# A nanobody against a BrnT family toxin

The target was a bacterial toxin of the BrnT family, the toxic partner in a toxin–antitoxin pair. Its binding site lay where loops near the N-terminus met a helix and a strand, forming a phenylalanine-rich patch edged by acidic residues.

Target sequence: MEIFEGIDGFQWDVSNIEKNHLKHDVLSSECEEIFFNNPLLVFEDIKHSHHEARYYVLGKTNNNRSLFVVFAVRNKLIRVISARDMSKKERSIYETEAKKNTDV

Starting nanobody sequence: QVQLVESGGGLVQAGGSLRLSCAASGSTSSINNMGWYRQAPGKQRDFLAVIKKIGLKAYADSVKGRFTISRDNAKNTAYLQMNSLKVEDTAVYYCAATTGGGAIADYWGQGTQVTVSS

The two are predicted to dock like this:
């Protein structure tokens, strides 16, 4: 299932544009970059999607920084909720899945 | 092999608009991202916008709200609509495409000159 079908871009406003920069040293531009680099591992958070679907992703920035990003989709736009560096466990998952796709 | 050809550049007054086109040919089914960059004299090549085959777009902060990237997959063509142009937008504009998994463009066009006069 291609969750990005019909999604046009990103939604940033004063409530979220600096939040992850101030909290985790992650720029809004870095959050956007991971969606254009492969592999991108996408998970739907069904348990917490009562009124709005929520997703989390593992991906790489253009400078190979490994990020964990939580987002929702609003009005065909990705709204980043939180972003941080991957944990050790998350990096392990990411590298394992990236290797499976390479060994085809 | 992919070939990219830009068109639509030229001279425009500040506050005006231009639409750039980038036609892709060759092994176009392998293209994932198409994007636009620019390079002013004496400066590094700067990212402007990128669009996935499925339509997701992103923009550099310097052009958000003024530039719009779009893509016609049937024509293998990407577009950059540039509005509210400023003298600082004067540069050679390059189309780029990726076919691999990384962010670095695999193919570049020849560039088209955009000159914004006051």
């Amino acid at each position: 299932m291609e969750i990005f079908e019909g999604i046009d871009g990103f939604q940033w406003d004063v409530s979220n544009i600096e939040k992850n920069h101030l909290k985790h040293d992650v720029l809004s531009s870095e959050c956007e970059e991971i969606f254009f680099n492969n592999p991108l591992l996408v998970f739907e958070d069904i348990k917490h999607s009562h009124h709005e679907a929520r997703y989390y992703v593992l991906g790489k920035t253009n400078n190979n920084r490994s990020l964990f990003v939580v987002f929702a989709v609003r009005n065909k736009l990705i709204r980043v909720i939180s972003a941080r560096d991957m944990s050790k466990k998350e990096r392990s998952i990411y590298e394992t899945e990236a290797k499976k796709n390479t060994d085809v | 092999q992919v070939q990219l050809v830009e068109s639509g550049g030229g001279l425009v007054q500040a506050g005006g608009s231009l639409r750039l086109s980038c036609a892709a040919s060759g092994s176009t089914s392998s293209i994932n991202n198409m994007g636009w960059y620019r390079q002013a004299p004496g400066k590094q090549r700067d990212f402007l916008a990128v669009i996935k085959k499925i339509g997701l777009k992103a923009y550099a902060d310097s052009v958000k709200g003024r530039f719009t990237i779009s893509r016609d997959n049937a024509k293998n063509t990407a577009y950059l609509q540039m509005n509210s142009l400023k003298v600082e937008d004067t540069a050679v504009y390059y189309c780029a495409a990726t076919t691999g998994g990384g962010a670095i463009a695999d193919y570049w066009g020849q560039g088209t000159q955009v000159t914004v006069s006051s």

Numbering runs sequentially along each chain, without an antibody scheme. All structures and binding effects described here were computed rather than measured.

The starting binder relied mainly on CDR2. Its V50, K52, L56 and A58 surrounded target F36, I54 lay against target F4, and L56 and K57 paired with the backbone of target I7 and D8. Binder K57 and framework K64 formed salt bridges to target D8 and E32, while CDR1 and CDR3 hydrogen-bonded to target F36, N37 and N38. Each variant was compared with the working design, the best found up to that point.

## K52F + T98W

The K52F + T98W variant was predicted to lose much of its affinity. In CDR2, K52 had lain against target F36 and hydrogen-bonded to the backbone of F35, whereas T98 in CDR3 had no stable contact. The variant could not be placed reliably on the target. Phenylalanine lacks a side-chain hydrogen-bond donor, a plausible cause, although the bulky tryptophan may have contributed.

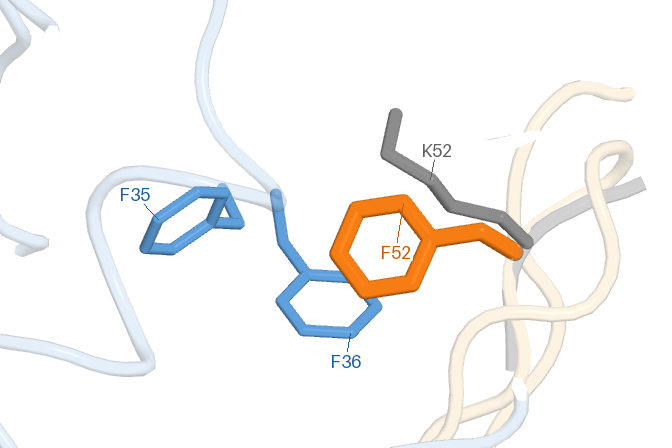
K52F beside target F35 and F36, with the variant overlaid on the earlier pose (old side chain gray, new one orange, target residues blue). Dashes in these pictures mark polar contacts in a single prediction; the description keeps to bonds found in a majority of the models.

## V50I + K52F + I54V + A103L

This change hurt predicted binding severely. Binder V50 and K52 had touched target F36, I54 had touched F4, and the backbone of A103 had bonded to N37. No dependable binding mode remained. The recurrence of K52F cast suspicion on it without isolating its effect.

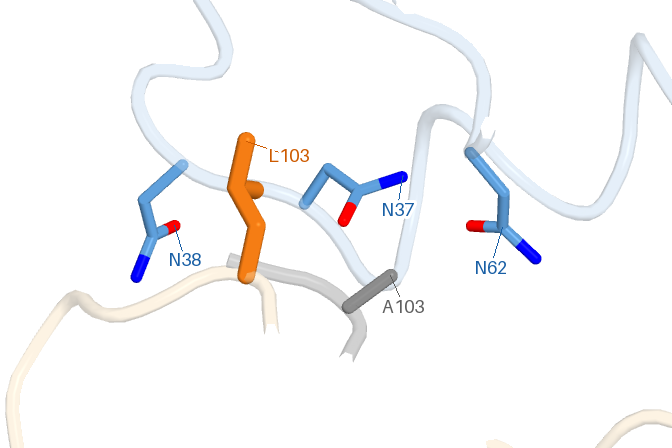
A103L near target N37, N38 and N62, with the variant overlaid on the earlier pose.

## L56Y + G102T

Introduced into this binder, L56Y + G102T was a major setback for predicted binding. L56 had nestled among target G9, F10, F35, F36 and I78, while G102 in CDR3 only grazed the surface. The variant's position was uncertain, perhaps because tyrosine was too long and polar for this hydrophobic pocket.

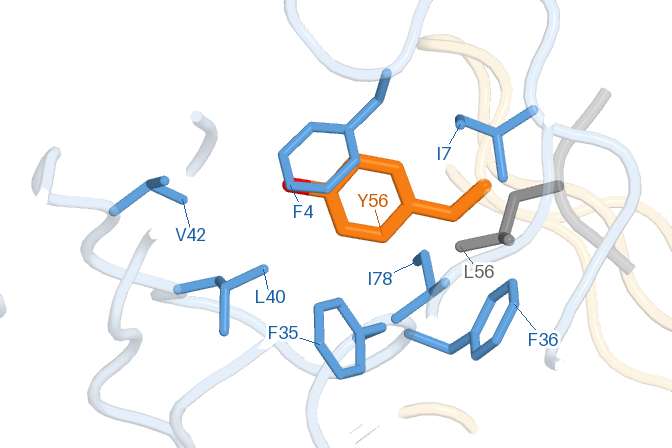
L56Y among target F4, I7, F35, F36, L40, V42 and I78.

## V50F + I51Q

The V50F + I51Q variant showed a large computed loss of affinity. V50 had rested on target F36, which I51 scarcely reached, and no convincing complex emerged afterward. An aromatic ring may have crowded F36, or glutamine may have disturbed the nanobody's own packing at the base of CDR2.

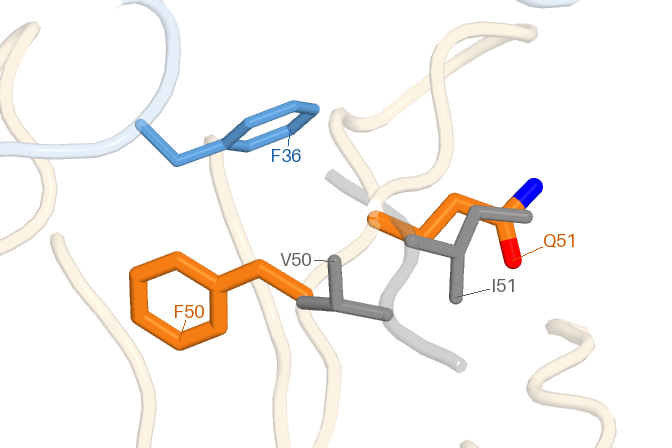
V50F + I51Q next to target F36.

## A58L + A103Q

The A58L + A103Q change was expected to hurt binding badly. The methyl group of A58 had fitted against target F10 and F36, and the backbone of A103 had bonded to N37. The variant found no reliable orientation. Leucine plausibly overfilled the space at 58, though glutamine could share the blame.

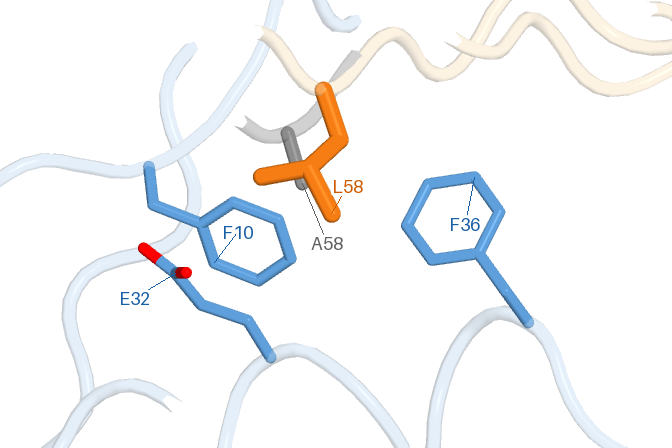
A58L beside target F10, E32 and F36.

## I54S + G100R

In this binder, I54S + G100R was a predicted improvement and gave the new working design. Serine kept isoleucine's contact with target F4, which binder K52 and L56 now also reached. In CDR3, the backbone of R100 bonded to target N38, where glycine had made no lasting contact. Binder G101 lost its bond to N38, and K57 its salt bridge to D8. The smaller serine may have let CDR2 settle around F4, and arginine may have suited the acidic surroundings.

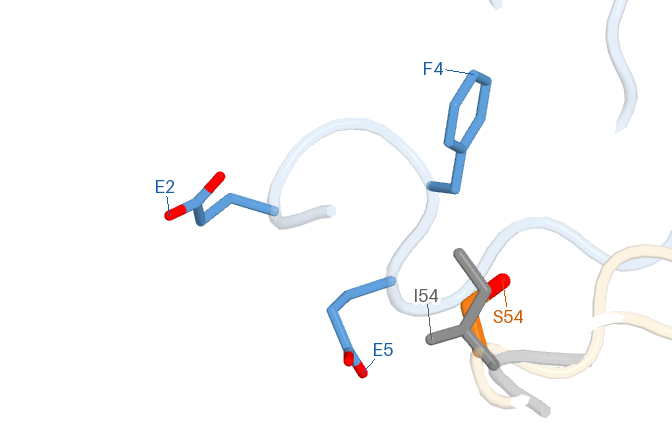
I54S near target E2, F4 and E5.

## N33F + A103T

The N33F + A103T variant lost heavily in modelled affinity. N33 in CDR1 had hydrogen-bonded to the backbone of target F36, while A103 no longer had a consistent contact. No trustworthy pose was obtained, so removal of the asparagine's polar anchor was the more direct, though unproven, explanation.

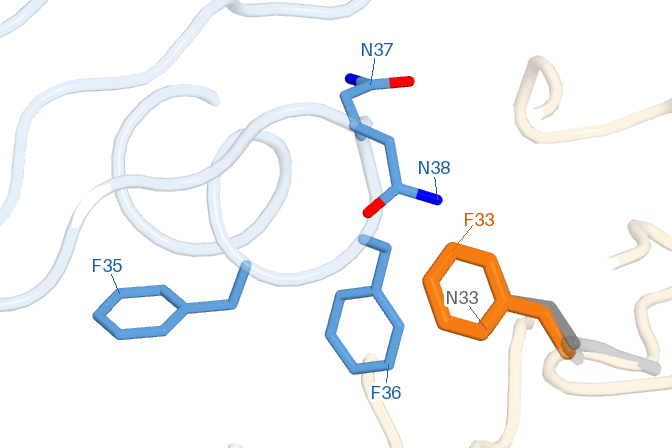
N33F beside target F35, F36, N37 and N38.

## N32Y + K57H + R100Q + G101N

This change hurt computed binding. In CDR1, Y32 packed against target N38, which asparagine had only brushed. H57 kept the backbone pairing with target D8 and added contacts there, Q100 retained the bond to N38, and N101 remained peripheral. The contacts did not explain the decline, but losing positive charge near an acidic site might have.

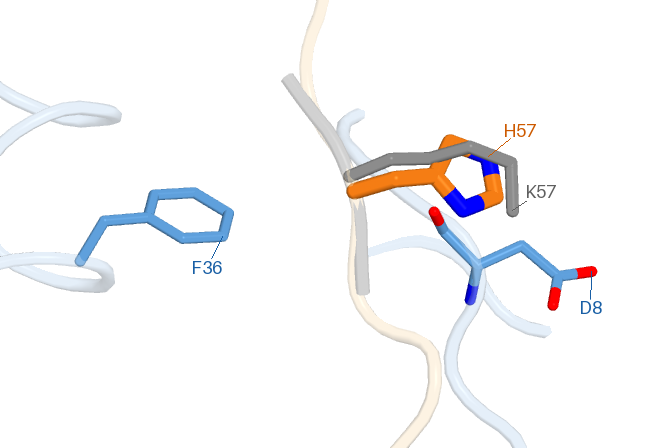
K57H near target D8 and F36.

## A58Y + G102L

Introduced into the working design, A58Y + G102L was a setback for predicted binding, and the binder adopted a different pose. Y58 kept alanine's contacts with target F10, E32 and F36, reached G9, and bonded to the backbone of F10. Position 102 left the edge of target N38, its leucine pairing with the backbone of F4 and lying against I7, G9, F10 and F36. The added contacts apparently did not compensate for the rearrangement.

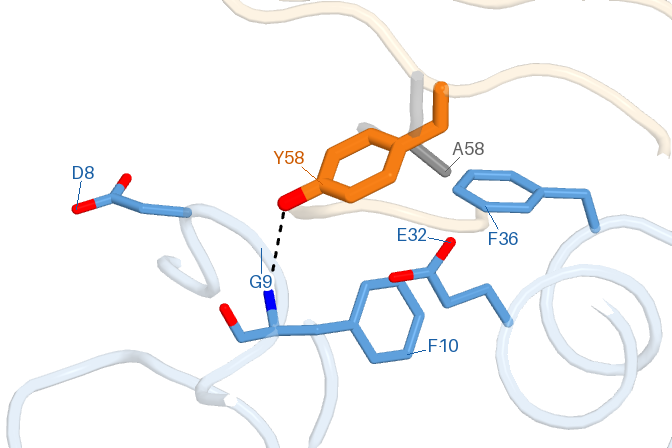
A58Y among target D8, G9, F10, E32 and F36.

## K52I + G101S

The K52I + G101S variant was predicted to lose affinity sharply. K52 had spanned target F4 and F36 and bonded to the backbone of F35, whereas G101 was marginal. No credible complex formed. Like phenylalanine, isoleucine offered a hydrophobic surface without a donor, suggesting that packing alone was insufficient at 52.

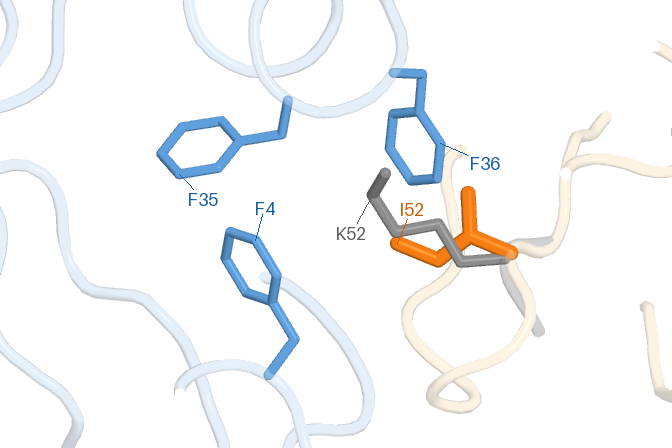
K52I near target F4, F35 and F36, with the variant overlaid on the earlier pose.

## G101Q + G102K

The G101Q + G102K change was roughly neutral for predicted binding and was not kept. Both glycines had skimmed target N38. Q101 now packed against it and paired with its backbone, K102 only brushed N37 and N38, and binder A58 lost contact with target E32. This CDR3 edge seemed to accept long polar side chains without net benefit.

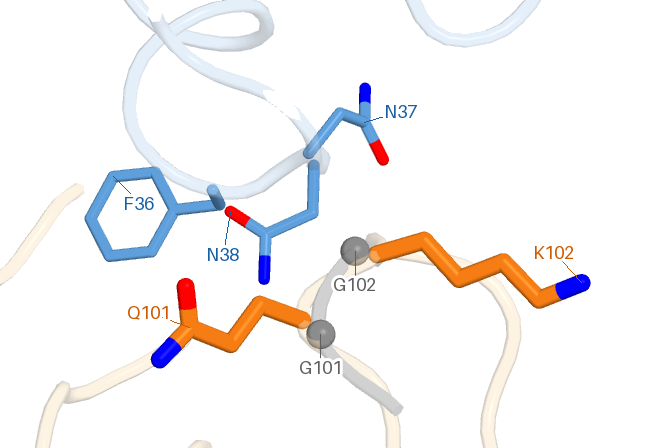
G101Q + G102K near target F36, N37 and N38.

## L56M + Y59G

In this binder, L56M + Y59G was a computed setback. Methionine kept leucine's contacts with target F4, F36 and I78, traded G9 and F10 for I7 and F35, and paired with the I7 backbone. Position 59 stayed at the fringe of target E32, while binder S54 lost contact with F4. Methionine may have filled the pocket less snugly, or glycine may have loosened the CDR2 strand.

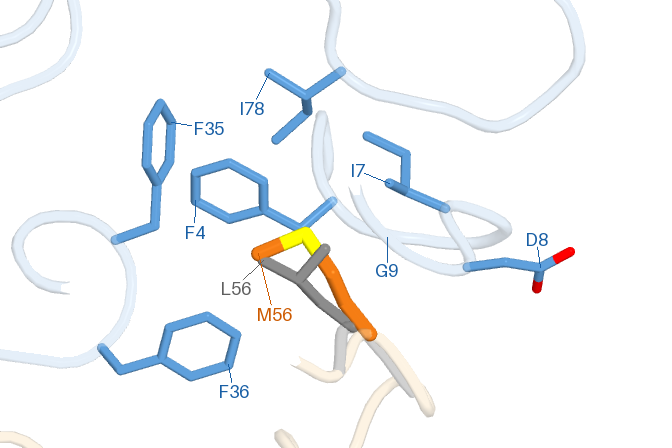
L56M among target F4, I7, D8, G9, F35, F36 and I78.

## K52R + K57R + T99R + G101T

This variant gained predicted affinity and became the working design. R52 preserved lysine's packing on target F4 and F36 and its bond to F35, and added a salt bridge to E2. R57 maintained the backbone pairing with target D8. In CDR3, the backbone of R99 bonded to target N38, where threonine had made no regular contact, and position 101 shifted from grazing N38 to touching the target's terminal V104. Arginine's reach and charge offered an attractive explanation, but no single replacement could be credited.

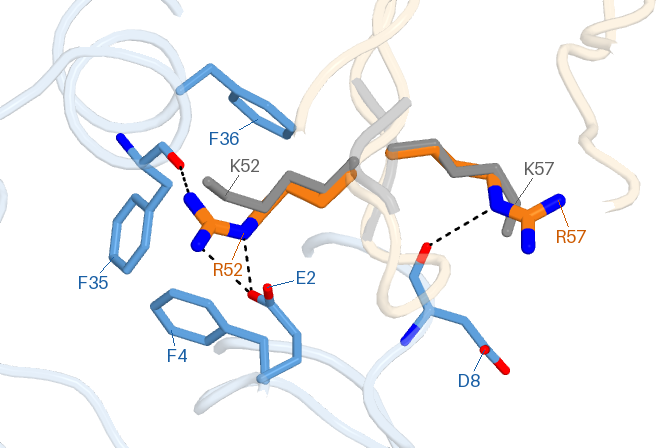
K52R + K57R near target E2, F4, D8, F35 and F36.

## G55D + A58Y

The G55D + A58Y change hurt modelled binding greatly. G55 had lain at the margin of target I7 and D8, and A58 against F10, E32 and F36. The variant had no well-defined placement. Aspartate may have repelled D8 or strained the CDR2 turn, and enlarging position 58 again accompanied a loss.

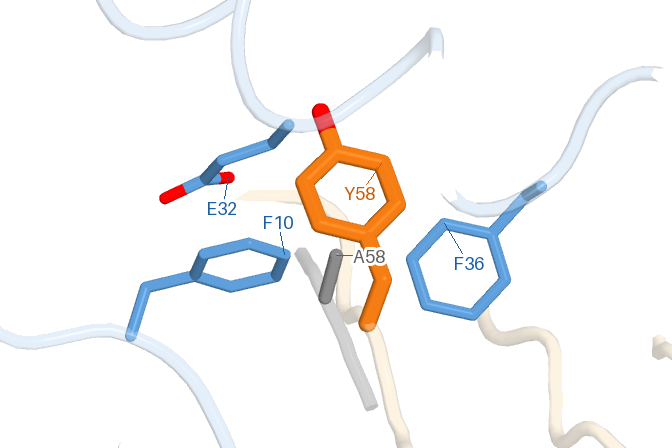
A58Y beside target F10, E32 and F36.

## R52I + R100N

Introduced into the working design, R52I + R100N was a severe setback for expected binding. R52 had engaged target E2, F4, F35 and F36, and the backbone of R100 had bonded to N38. With both charges removed, the binder could not be positioned with confidence, again consistent with a need for a long, basic donor at 52.

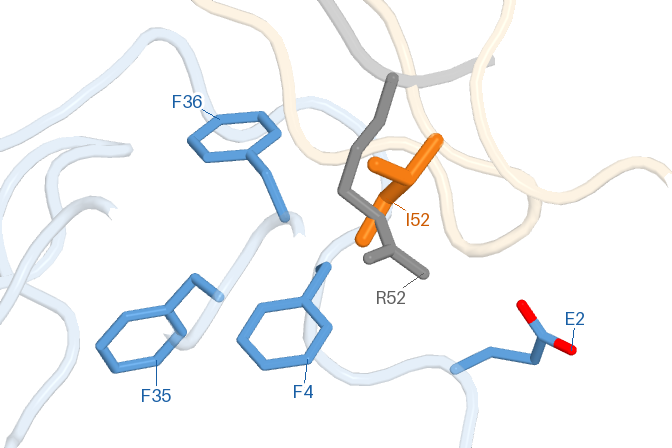
R52I near target E2, F4, F35 and F36.

## L56G + G102A

The L56G + G102A variant suffered a large predicted loss of affinity. L56 had contacted target F4, I7, G9, F10, F36 and I78, while the backbone of G102 had bonded to N38. No reliable complex remained. Glycine presumably left the hydrophobic pocket empty, although alanine might also have constrained CDR3.

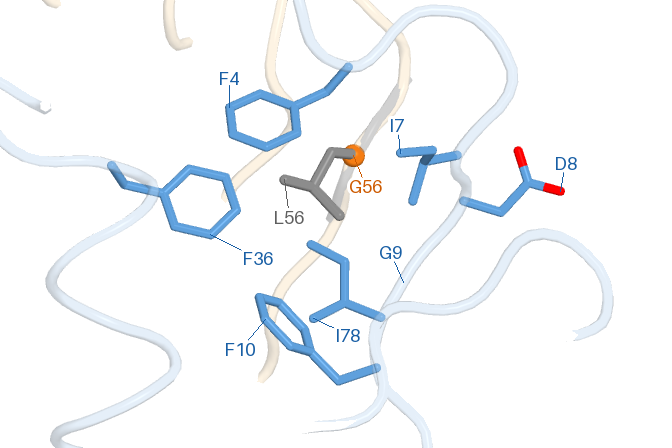
L56G among target F4, I7, D8, G9, F10, F36 and I78, with the variant overlaid on the earlier pose.

## V50I + K53R

The V50I + K53R change helped predicted binding and was retained. Isoleucine continued valine's packing on target F36, and R53 reached target E2, where lysine had made no persistent contact. A closer fit, the new contact or both may have been responsible. The result also suggested that V50I had not by itself caused the earlier loss alongside K52F.

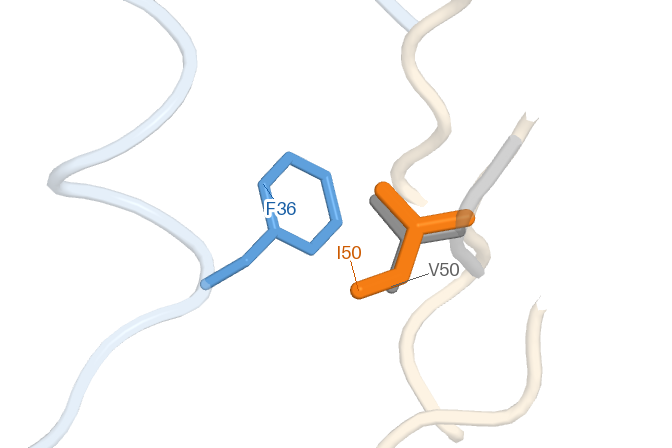
V50I next to target F36.

## What the target wants from a binder

The best design carried V50I + K52R + K53R + I54S + K57R + T99R + G100R + G101T. It had a confidently modelled interface and was predicted to bind far better than the start.

Final nanobody sequence: QVQLVESGGGLVQAGGSLRLSCAASGSTSSINNMGWYRQAPGKQRDFLAIIRRSGLRAYADSVKGRFTISRDNAKNTAYLQMNSLKVEDTAVYYCAATRRTGAIADYWGQGTQVTVSS

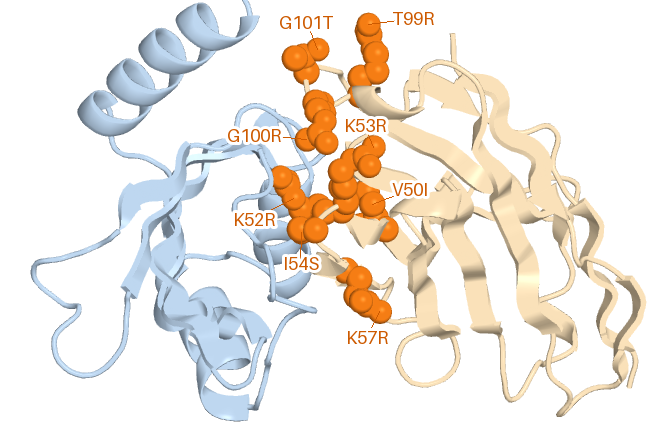
The final complex, with the target pale blue, the binder pale orange and side chains that differ from the start shown as orange spheres.

The predictions favored a closely fitted CDR2 on the target's phenylalanine patch: leucine at binder position 56 in the pocket, alanine at 58, and isoleucine or valine at 50 against target F36. Serine sufficed at 54, beside F4. Position 52 suited arginine or lysine, able to lie along the aromatic rings and bond to the F35 backbone. Binder N33 bonded to the F36 backbone, and positions 56 and 57 paired with target I7 and D8.

Around this core, the predictions favored basic side chains facing the acidic rim. In the final complex, binder K64 formed a salt bridge with target E32, R53 touched E2, and R100, rather than R52, held the salt bridge to E2 while its backbone bonded to N38.

The predictions argued against purely hydrophobic residues at 52, bulk at 58 and departures from leucine at 56, and more tentatively against aromatics at 33 or 50, aspartate at 55 and loss of positive charge. Because replacements always came in combination, these preferences remained inferences.